# Redesigning a minibinder for a Flavobacterium glycosyl transferase

The target is the glycosyl transferase family 1 domain-containing protein from Flavobacterium sp. LM5.

Target sequence: MNCPKLVSIPNAIAMDSYSFKKRKALRPKILWVRAFAELYNPLMAIAVLADLAKNYPEAELCMVGPDKEGSLEPVKNLAASLGLTVTFFSQLPKSAWVALSEDYDFFINTTHFDNMPVSVIEAMSLGLGVVSTNVGGMPFLIHDQEDGLLVQDNDALAMSEALQLLLKTLLCSER

Starting binder sequence: MSKEAFYAFLKRIKKLYPNNPDFVRDIDELIEDLKNDPDYDFDYYFERLSRIFDKYYDEIEEEERR

A model of the two together, with the target as the first chain:
Amino acid sequence: MNCPKLVSIPNAIAMDSYSFKKRKALRPKILWVRAFAELYNPLMAIAVLADLAKNYPEAELCMVGPDKEGSLEPVKNLAASLGLTVTFFSQLPKSAWVALSEDYDFFINTTHFDNMPVSVIEAMSLGLGVVSTNVGGMPFLIHDQEDGLLVQDNDALAMSEALQLLLKTLLCSER
Amino acid sequence: MSKEAFYAFLKRIKKLYPNNPDFVRDIDELIEDLKNDPDYDFDYYFERLSRIFDKYYDEIEEEERR
């Protein structure tokens, strides 16, 4: 199988308020930035990590956002019950999670619906490897295989496989 | 999150609002406490960071809107 040229988001745009961070080698360190609410499906992020950890036990997930409707507690409980390495931040100022993003190489968007999530645009600008559900406005924002990868809603296995593809592709390109 | 990763994160946070010396001082105090703590607890230190963000909420919101 050929290793495609998916070393990073190929059309990342550097902006004055966002620094494009040079990526040497990608690690399975994943960032999720949204709200803990049913619409954004934070439990899917846990399911993605659970599958990814089968092949990448060092994988880490960091979830950032305000708690809505008590949705954070079930997410924490699921992560704990599965013994997964998950870091939870509450809401952070934009500049703070941009600063946090320097420790991560991937960004996942697990929403059931969104038109134009600013956080996805920001993640792409930062050069993070983006994988998102293919819902709402996402296919107009992300050009599949150029700017990031798209998977079906609720398909945690596909999202894990997309992350693993990106990890394997970058390993090949470094050889 | 490891102690080393949170320390690096705090160093970057310190630089976000350079025109607020009280914020910088509070972050520096948090960093010093973290460095000297043999029993690192992420939730404890993140709660302290959250309280610093709350203390300077109005200033941070103004900076983020620029």
């Amino acid at each position: 199988m050929n290793c495609p040229k998916l070393v990073s988001i190929p059309n990342a745009i550097a902006m004055d308020s966002y620094s494009f961070k040079k990526r040497k080698a990608l690690r399975p360190k994943i960032l999720w930035v949204r709200a803990f609410a049913e619409l954004y499906n934070p439990l899917m992020a846990i399911a993605v990590l659970a599958d990814l950890a089968k092949n990448y036990p060092e994988a880490e997930l960091c979830m950032v956002g305000p708690d809505k409707e008590g949705s954070l507690e079930p997410v924490k409980n699921l992560a704990a019950s599965l013994g997964l390495t998950v870091t939870f931040f509450s809401q952070l100022p934009k500049s703070a999670w941009v600063a946090l993003s320097e420790d991560y190489d991937f960004f996942i968007n697990t929403t059931h619906f969104d038109n134009m999530p600013v956080s996805v645009i920001e993640a792409m600008s930062l050069g993070l490897g983006v994988v998102s559900t293919n819902v709402g406005g996402m296919p107009f924002l992300i050009h599949d295989q150029e700017d990031g990868l798209l998977v079906q809603d609720n398909d945690a296995l596909a999202m894990s496989e997309a992350l693993q593809l990106l990890l394997k592709t970058l390993l090949c390109s470094e050889r | 999150m490891s102690k080393e990763a949170f320390y690096a994160f705090l160093k970057r946070i310190k630089k976000l609002y350079p025109n607020n010396p009280d914020f910088v001082r509070d972050i520096d105090e948090l960093i010093e406490d973290l460095k000297n703590d043999p029993d690192y607890d992420f939730d404890y230190y993140f709660e302290r960071l959250s309280r610093i963000f709350d203390k300077y909420y109005d200033e941070i919101e103004e900076e983020e809107r620029r």

Every structure and every effect on binding described here comes from computation, not from an experiment.

1. The first design gives the binder tyrosine in place of Arg12, aspartate in place of Ile13 and methionine in place of Phe42. Predicted binding is far weaker, so the starting binder remains the current lead. Arg12, on helix 1, normally forms salt bridges with the target's Glu102 and Asp103, while Ile13 rests against target Ala96 and Phe42 against target Thr87 and Phe89. The variant cannot be placed reliably, but removing a positive charge and adding a negative one near an acidic patch is a plausible problem.

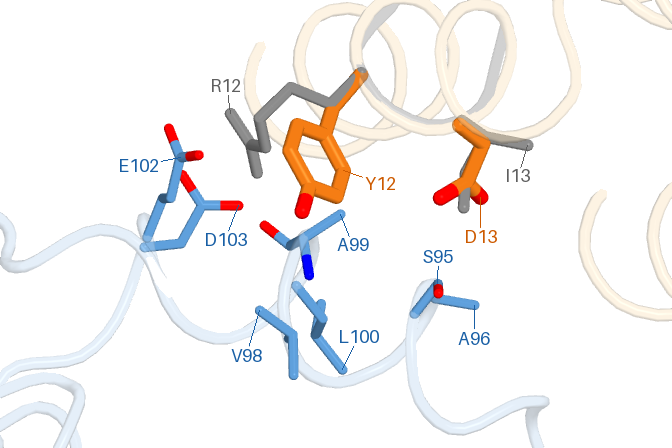
Tyrosine in place of Arg12 and aspartate in place of Ile13, overlaid on the earlier pose near target Ala96, Glu102 and Asp103, with old side chains gray, new ones orange and target residues blue. Each close-up shows one of several predicted models, with close polar atoms joined by dashes; the text counts only contacts that most of the models share.

2. Glutamine in place of Met1, glutamine in place of Arg12 and tyrosine in place of Phe42 are expected to reduce affinity sharply. Gln12 hydrogen bonds to target Glu102 but, being neutral, cannot form salt bridges. Binder positions 1 and 42 both lose touch with target Phe89, the backbone hydrogen bond from position 1 to target Thr87 disappears, and the whole binder shifts. No single swap can be blamed.

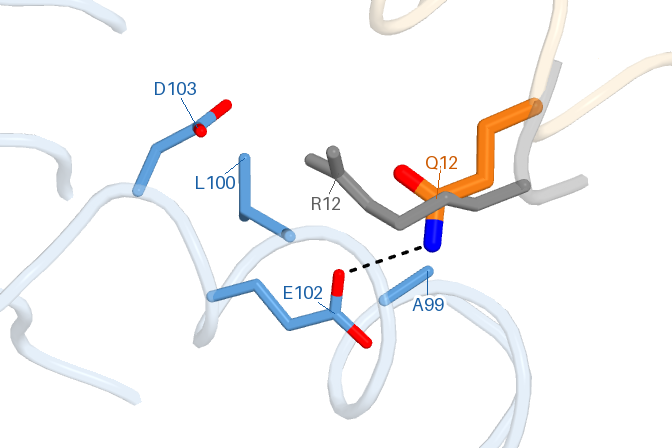
Glutamine in place of Arg12, beside target Ala99, Glu102 and Asp103.

3. Valine in place of Ile13, arginine in place of Lys14 and tryptophan in place of Tyr57 are predicted to strengthen binding. On helix 3, Tyr57 has no lasting contact, whereas the larger Trp57 reaches the target's Gln91 and Pro93. Val13 gives up target Ala96, and position 14 has no steady partner either way. Aromatic rings sit well against proline, making Trp57 the likeliest contributor, though it is not tested alone. All three swaps carry forward into the current lead.

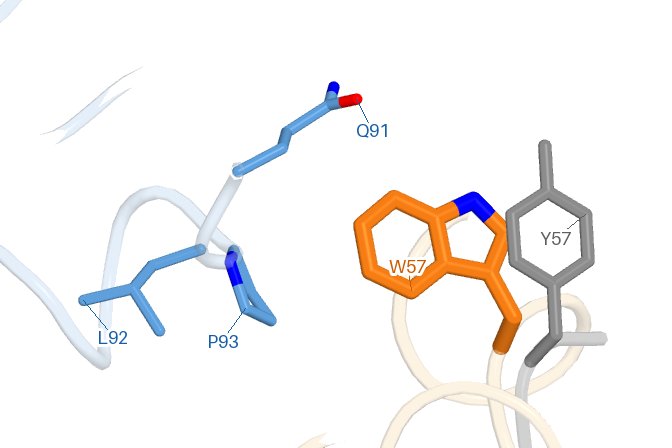
Tryptophan in place of Tyr57, beside target Gln91, Leu92 and Pro93.

4. With serine in place of Ala5, tryptophan in place of Phe53 and leucine in place of Glu64, the design is much less likely to bind, by the model. No dependable arrangement of the complex emerges. In the current lead, Ala5 only grazes the target, Phe53 nestles against target Leu92, Pro93 and Ala96, and Glu64 hydrogen bonds to target Ser95 and the backbone of Lys94 and Ser95. Leucine's side chain cannot make those bonds, and tryptophan may be too bulky at 53.

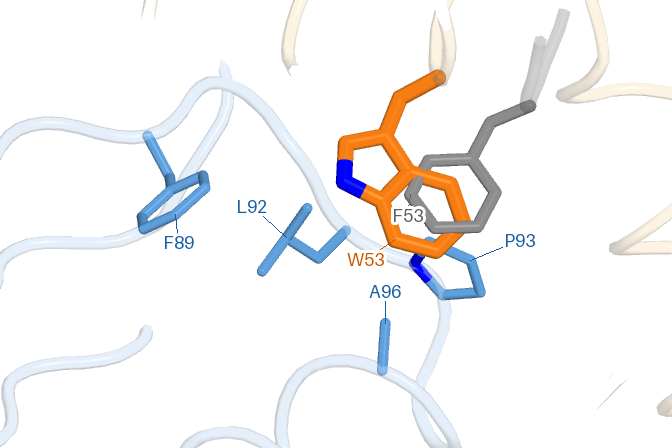
Tryptophan in place of Phe53, with target Phe89, Leu92, Pro93 and Ala96.

5. Tryptophan in place of Phe9 and methionine in place of Phe53 are expected to hurt binding. Trp9 keeps the contacts with target Phe89, Ala99 and Leu100 and adds Leu92 and Ala96, hydrogen bonding to the latter's backbone. Met53, however, retains only target Pro93, and the binder's Phe6, Phe46 and Glu64 each lose an interaction. The gains at position 9 apparently fail to cover the losses around it.

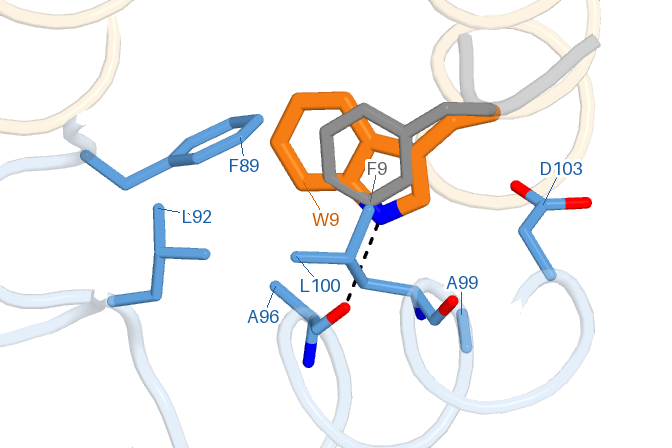
Tryptophan in place of Phe9, among target Phe89, Leu92, Ala96, Ala99 and Leu100.

6. Next come isoleucine in place of Phe9 and tyrosine in place of Leu16, and predicted binding is much weaker. In the current lead, these helix 1 residues lie along a target helix, Phe9 at its Ala99 and Leu100, and Leu16 at its Ser95 and Ala96. The variant's position is too uncertain to read new contacts. Isoleucine may underfill the ring's space, or tyrosine may crowd the helix.

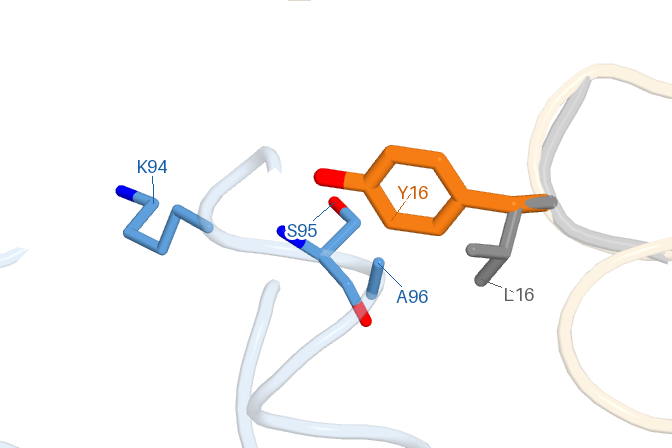
Tyrosine in place of Leu16, overlaid on the earlier pose beside target Lys94, Ser95 and Ala96.

7. Methionine in place of Ile60 and alanine in place of Glu64, both late in helix 3, are predicted to weaken binding. Met60 touches target Pro93 just as isoleucine does, but Ala64 loses the hydrogen bonds to target Lys94 and Ser95. Those residues begin a helix, where exposed backbone NH groups welcome a negative charge, so the missing carboxylate is the probable cost.

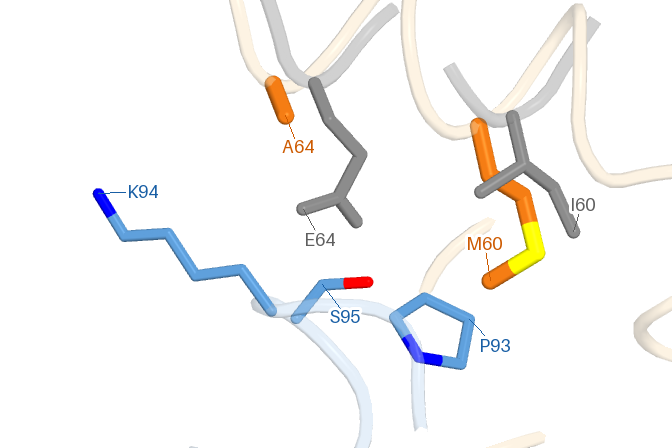
Alanine in place of Glu64 and methionine in place of Ile60, near target Pro93, Lys94 and Ser95.

8. Putting leucine in place of Phe6 and methionine in place of Trp57 is expected to reduce affinity. Leu6 no longer reaches target Phe89, and Met57 lets go of target Gln91 and Pro93. A new hydrogen bond from binder Tyr17 to target Ser95 seems not to compensate. Both replacements are hydrophobic, which suggests that a ring's size and shape matter at one or both sites.

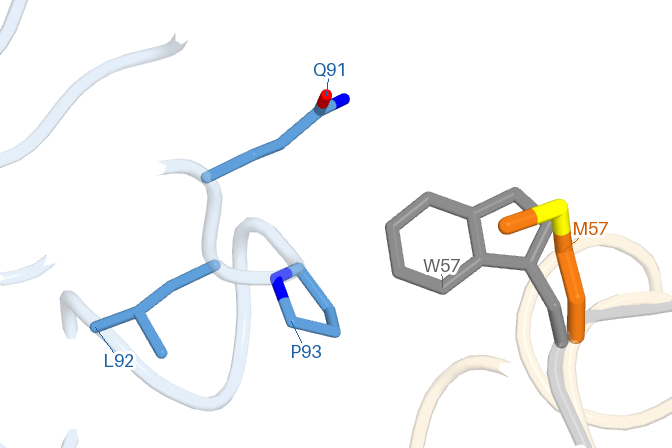
Methionine in place of Trp57, beside target Gln91, Leu92 and Pro93.

9. Phenylalanine in place of Tyr17 and tyrosine in place of Phe53 make the design far less likely to bind, by the model. One swap removes a hydroxyl from a loop residue that only brushes target Pro93 and Ser95. The other adds one against the target's nonpolar Leu92, Pro93 and Ala96. Burying that polar group could be costly, but without a trustworthy structure this remains a guess.

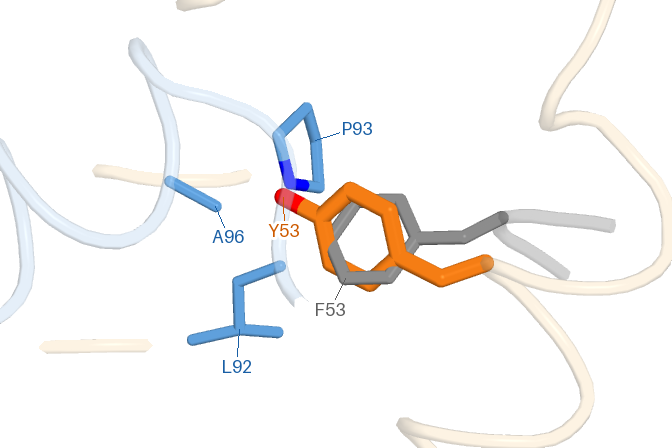
Tyrosine in place of Phe53, with target Leu92, Pro93 and Ala96.

10. Asparagine in place of Arg12 and leucine in place of Phe53 are expected to hurt binding badly. Short, neutral Asn12 loses the salt bridges to target Glu102 and Asp103 and scarcely reaches Ala99. Leu53 keeps target Pro93 but drops Leu92 and Ala96, as methionine does in design 5. Lost charge pairing and looser packing probably both contribute.

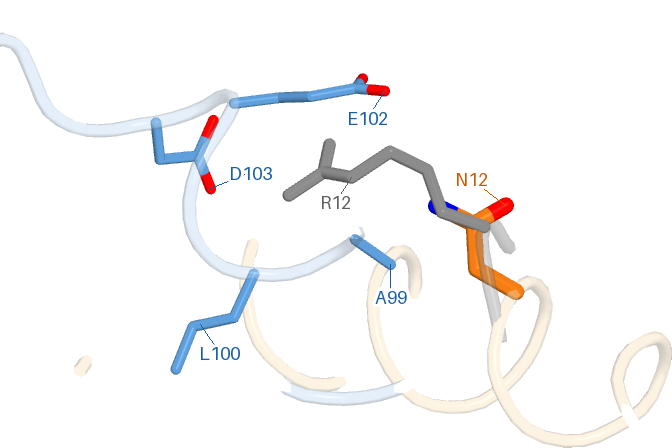
Asparagine in place of Arg12, near target Ala99, Glu102 and Asp103.

11. This design has asparagine in place of Asp39, valine in place of Phe53 and aspartate in place of Glu64. Predicted binding is far weaker. Position 39, in a binder loop, makes no persistent contact before or after, and Asp64 preserves the hydrogen bonds to target Lys94 and Ser95. Suspicion therefore falls on the small Val53, which touches target Pro93 but misses Leu92 and Ala96.

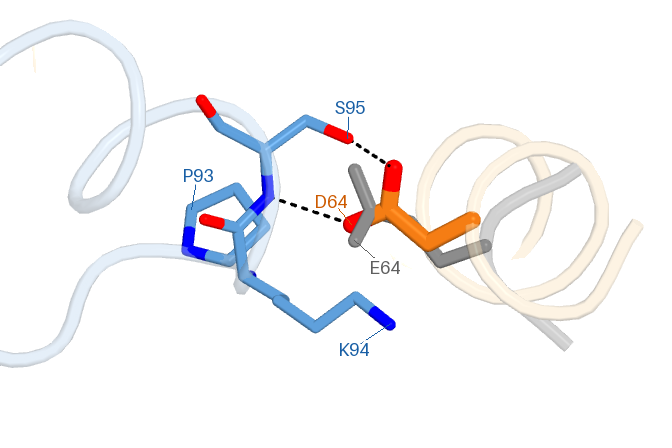
Aspartate in place of Glu64, beside target Pro93, Lys94 and Ser95.

12. Glutamate in place of Leu16 and tryptophan in place of Tyr17 are predicted to weaken binding. Trp17 lies more fully against target Pro93 and Ser95 than tyrosine does, while Glu16 keeps target Ser95 but loses Ala96. A charged side chain may be a poorer neighbor than leucine for that alanine's methyl group, although a cost from Trp17 cannot be excluded.

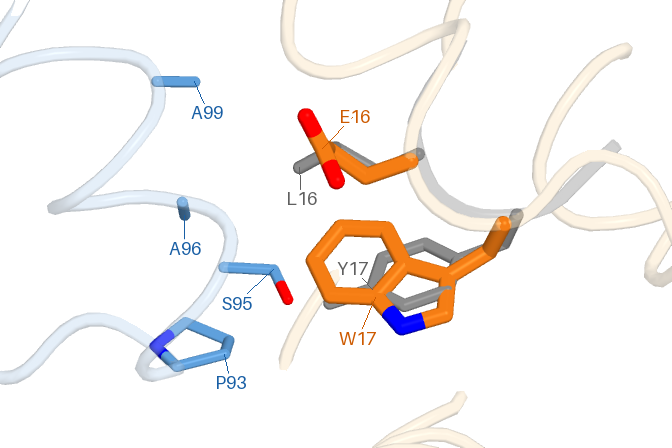
Tryptophan in place of Tyr17 and glutamate in place of Leu16, near target Pro93, Ser95 and Ala96.

13. With asparagine in place of Met1 and tyrosine in place of Glu64, expected affinity falls steeply. The model finds no convincing way to seat this binder. The swaps may loosen both ends of the interface, since Met1 normally lies against target Thr87 and Phe89, and tyrosine lacks the carboxylate that Glu64 offers target Lys94 and Ser95.

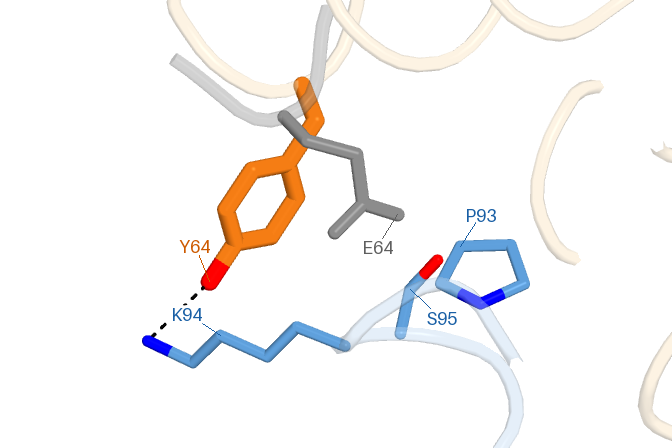
Tyrosine in place of Glu64, with target Pro93, Lys94 and Ser95.

14. Phenylalanine in place of Leu16, paired with tryptophan in place of Tyr17, is predicted to weaken binding greatly. Trp17 again meets target Pro93 and Ser95, while Phe16 keeps target Ser95 and trades Ala96 for Ala99. Only position 16 differs from design 12, so in this setting phenylalanine fares worse than glutamate. The contacts do not clearly explain the gap, though the ring may fit awkwardly against the target helix.

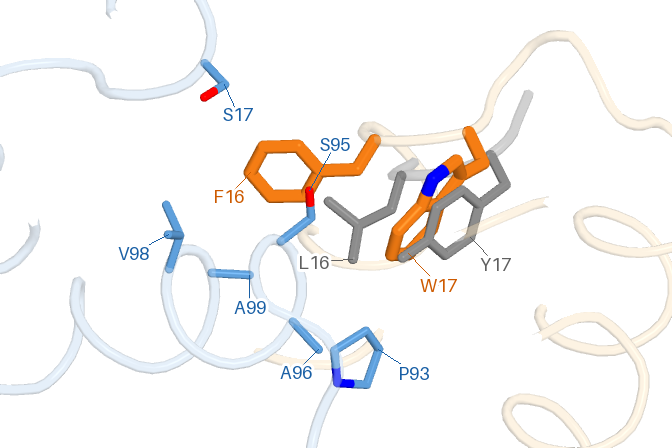
Phenylalanine in place of Leu16 and tryptophan in place of Tyr17, near target Pro93, Ser95, Ala96 and Ala99.

15. Isoleucine in place of Phe46 and aspartate in place of Glu64, both on helix 3, are expected to enhance affinity. Ile46 keeps target Phe89 but gives up Ser90 and Leu92, and Asp64 retains the hydrogen bonds to target Lys94 and Ser95. These contacts do not explain the gain. Perhaps the shorter aspartate sacrifices less flexibility on binding, or isoleucine lets the helix settle better. Both swaps join the current lead, which also suggests that Asp64 is not the main trouble in design 11.

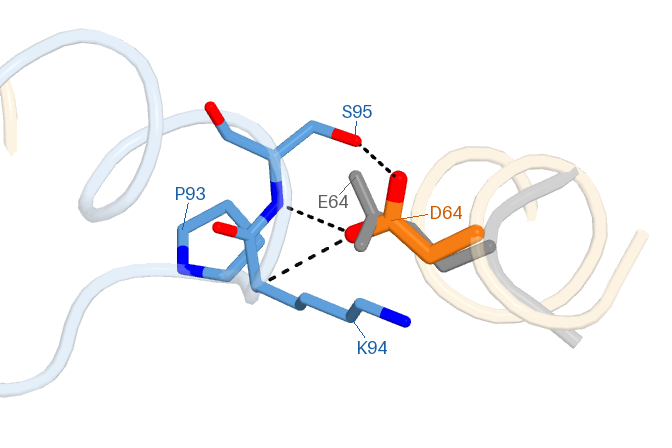
Aspartate in place of Glu64, next to target Pro93, Lys94 and Ser95.

Design 15 is the best overall, with far stronger predicted binding than the starting binder. It carries Val13, Arg14 and Trp57 from design 3, plus Ile46 and Asp64.

Final binder sequence: MSKEAFYAFLKRVRKLYPNNPDFVRDIDELIEDLKNDPDYDFDYYIERLSRIFDKYWDEIEEEDRR

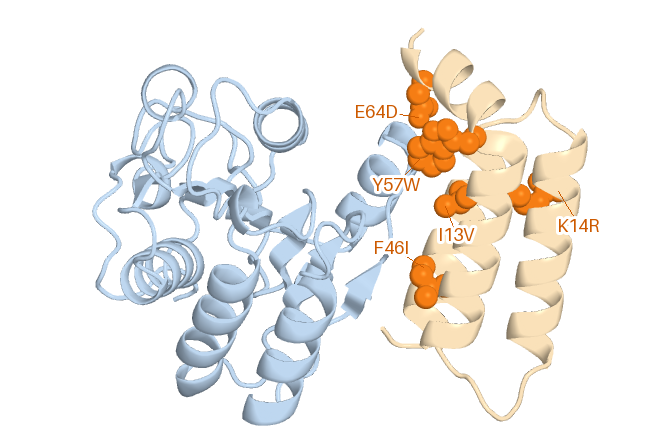
The whole final complex, with the target pale blue, the binder pale orange and side chains that differ from the start as orange spheres.

For this target, the predictions favor a hydrophobic face with charged anchors at its edges. The binder's Met1, Phe6, Phe9, Phe42 and Ile46 gather around target Phe89, with hydrogen bonds nearby from Met1 to target Thr87 and from Ser50 to target Ser90. The binder's Phe53, Trp57 and Ile60 cover target Pro93, and a modest aliphatic side chain, Leu16, suits target Ser95 and Ala96. One anchor is a long, positive arginine at binder position 12, facing target Glu102 and Asp103. The other is a carboxylate at 64, facing the backbone of target Lys94 and Ser95.

The predictions disfavor neutralizing either anchor, putting an aromatic or acidic residue at binder position 16, or trading the rings at 6 and 57 for smaller side chains. Every design that replaces Phe53, whether with something larger, smaller or more polar, also has weaker predicted binding. Because the swaps always come in groups, these preferences are inferences, best supported where they recur, at binder positions 12, 16, 53 and 64.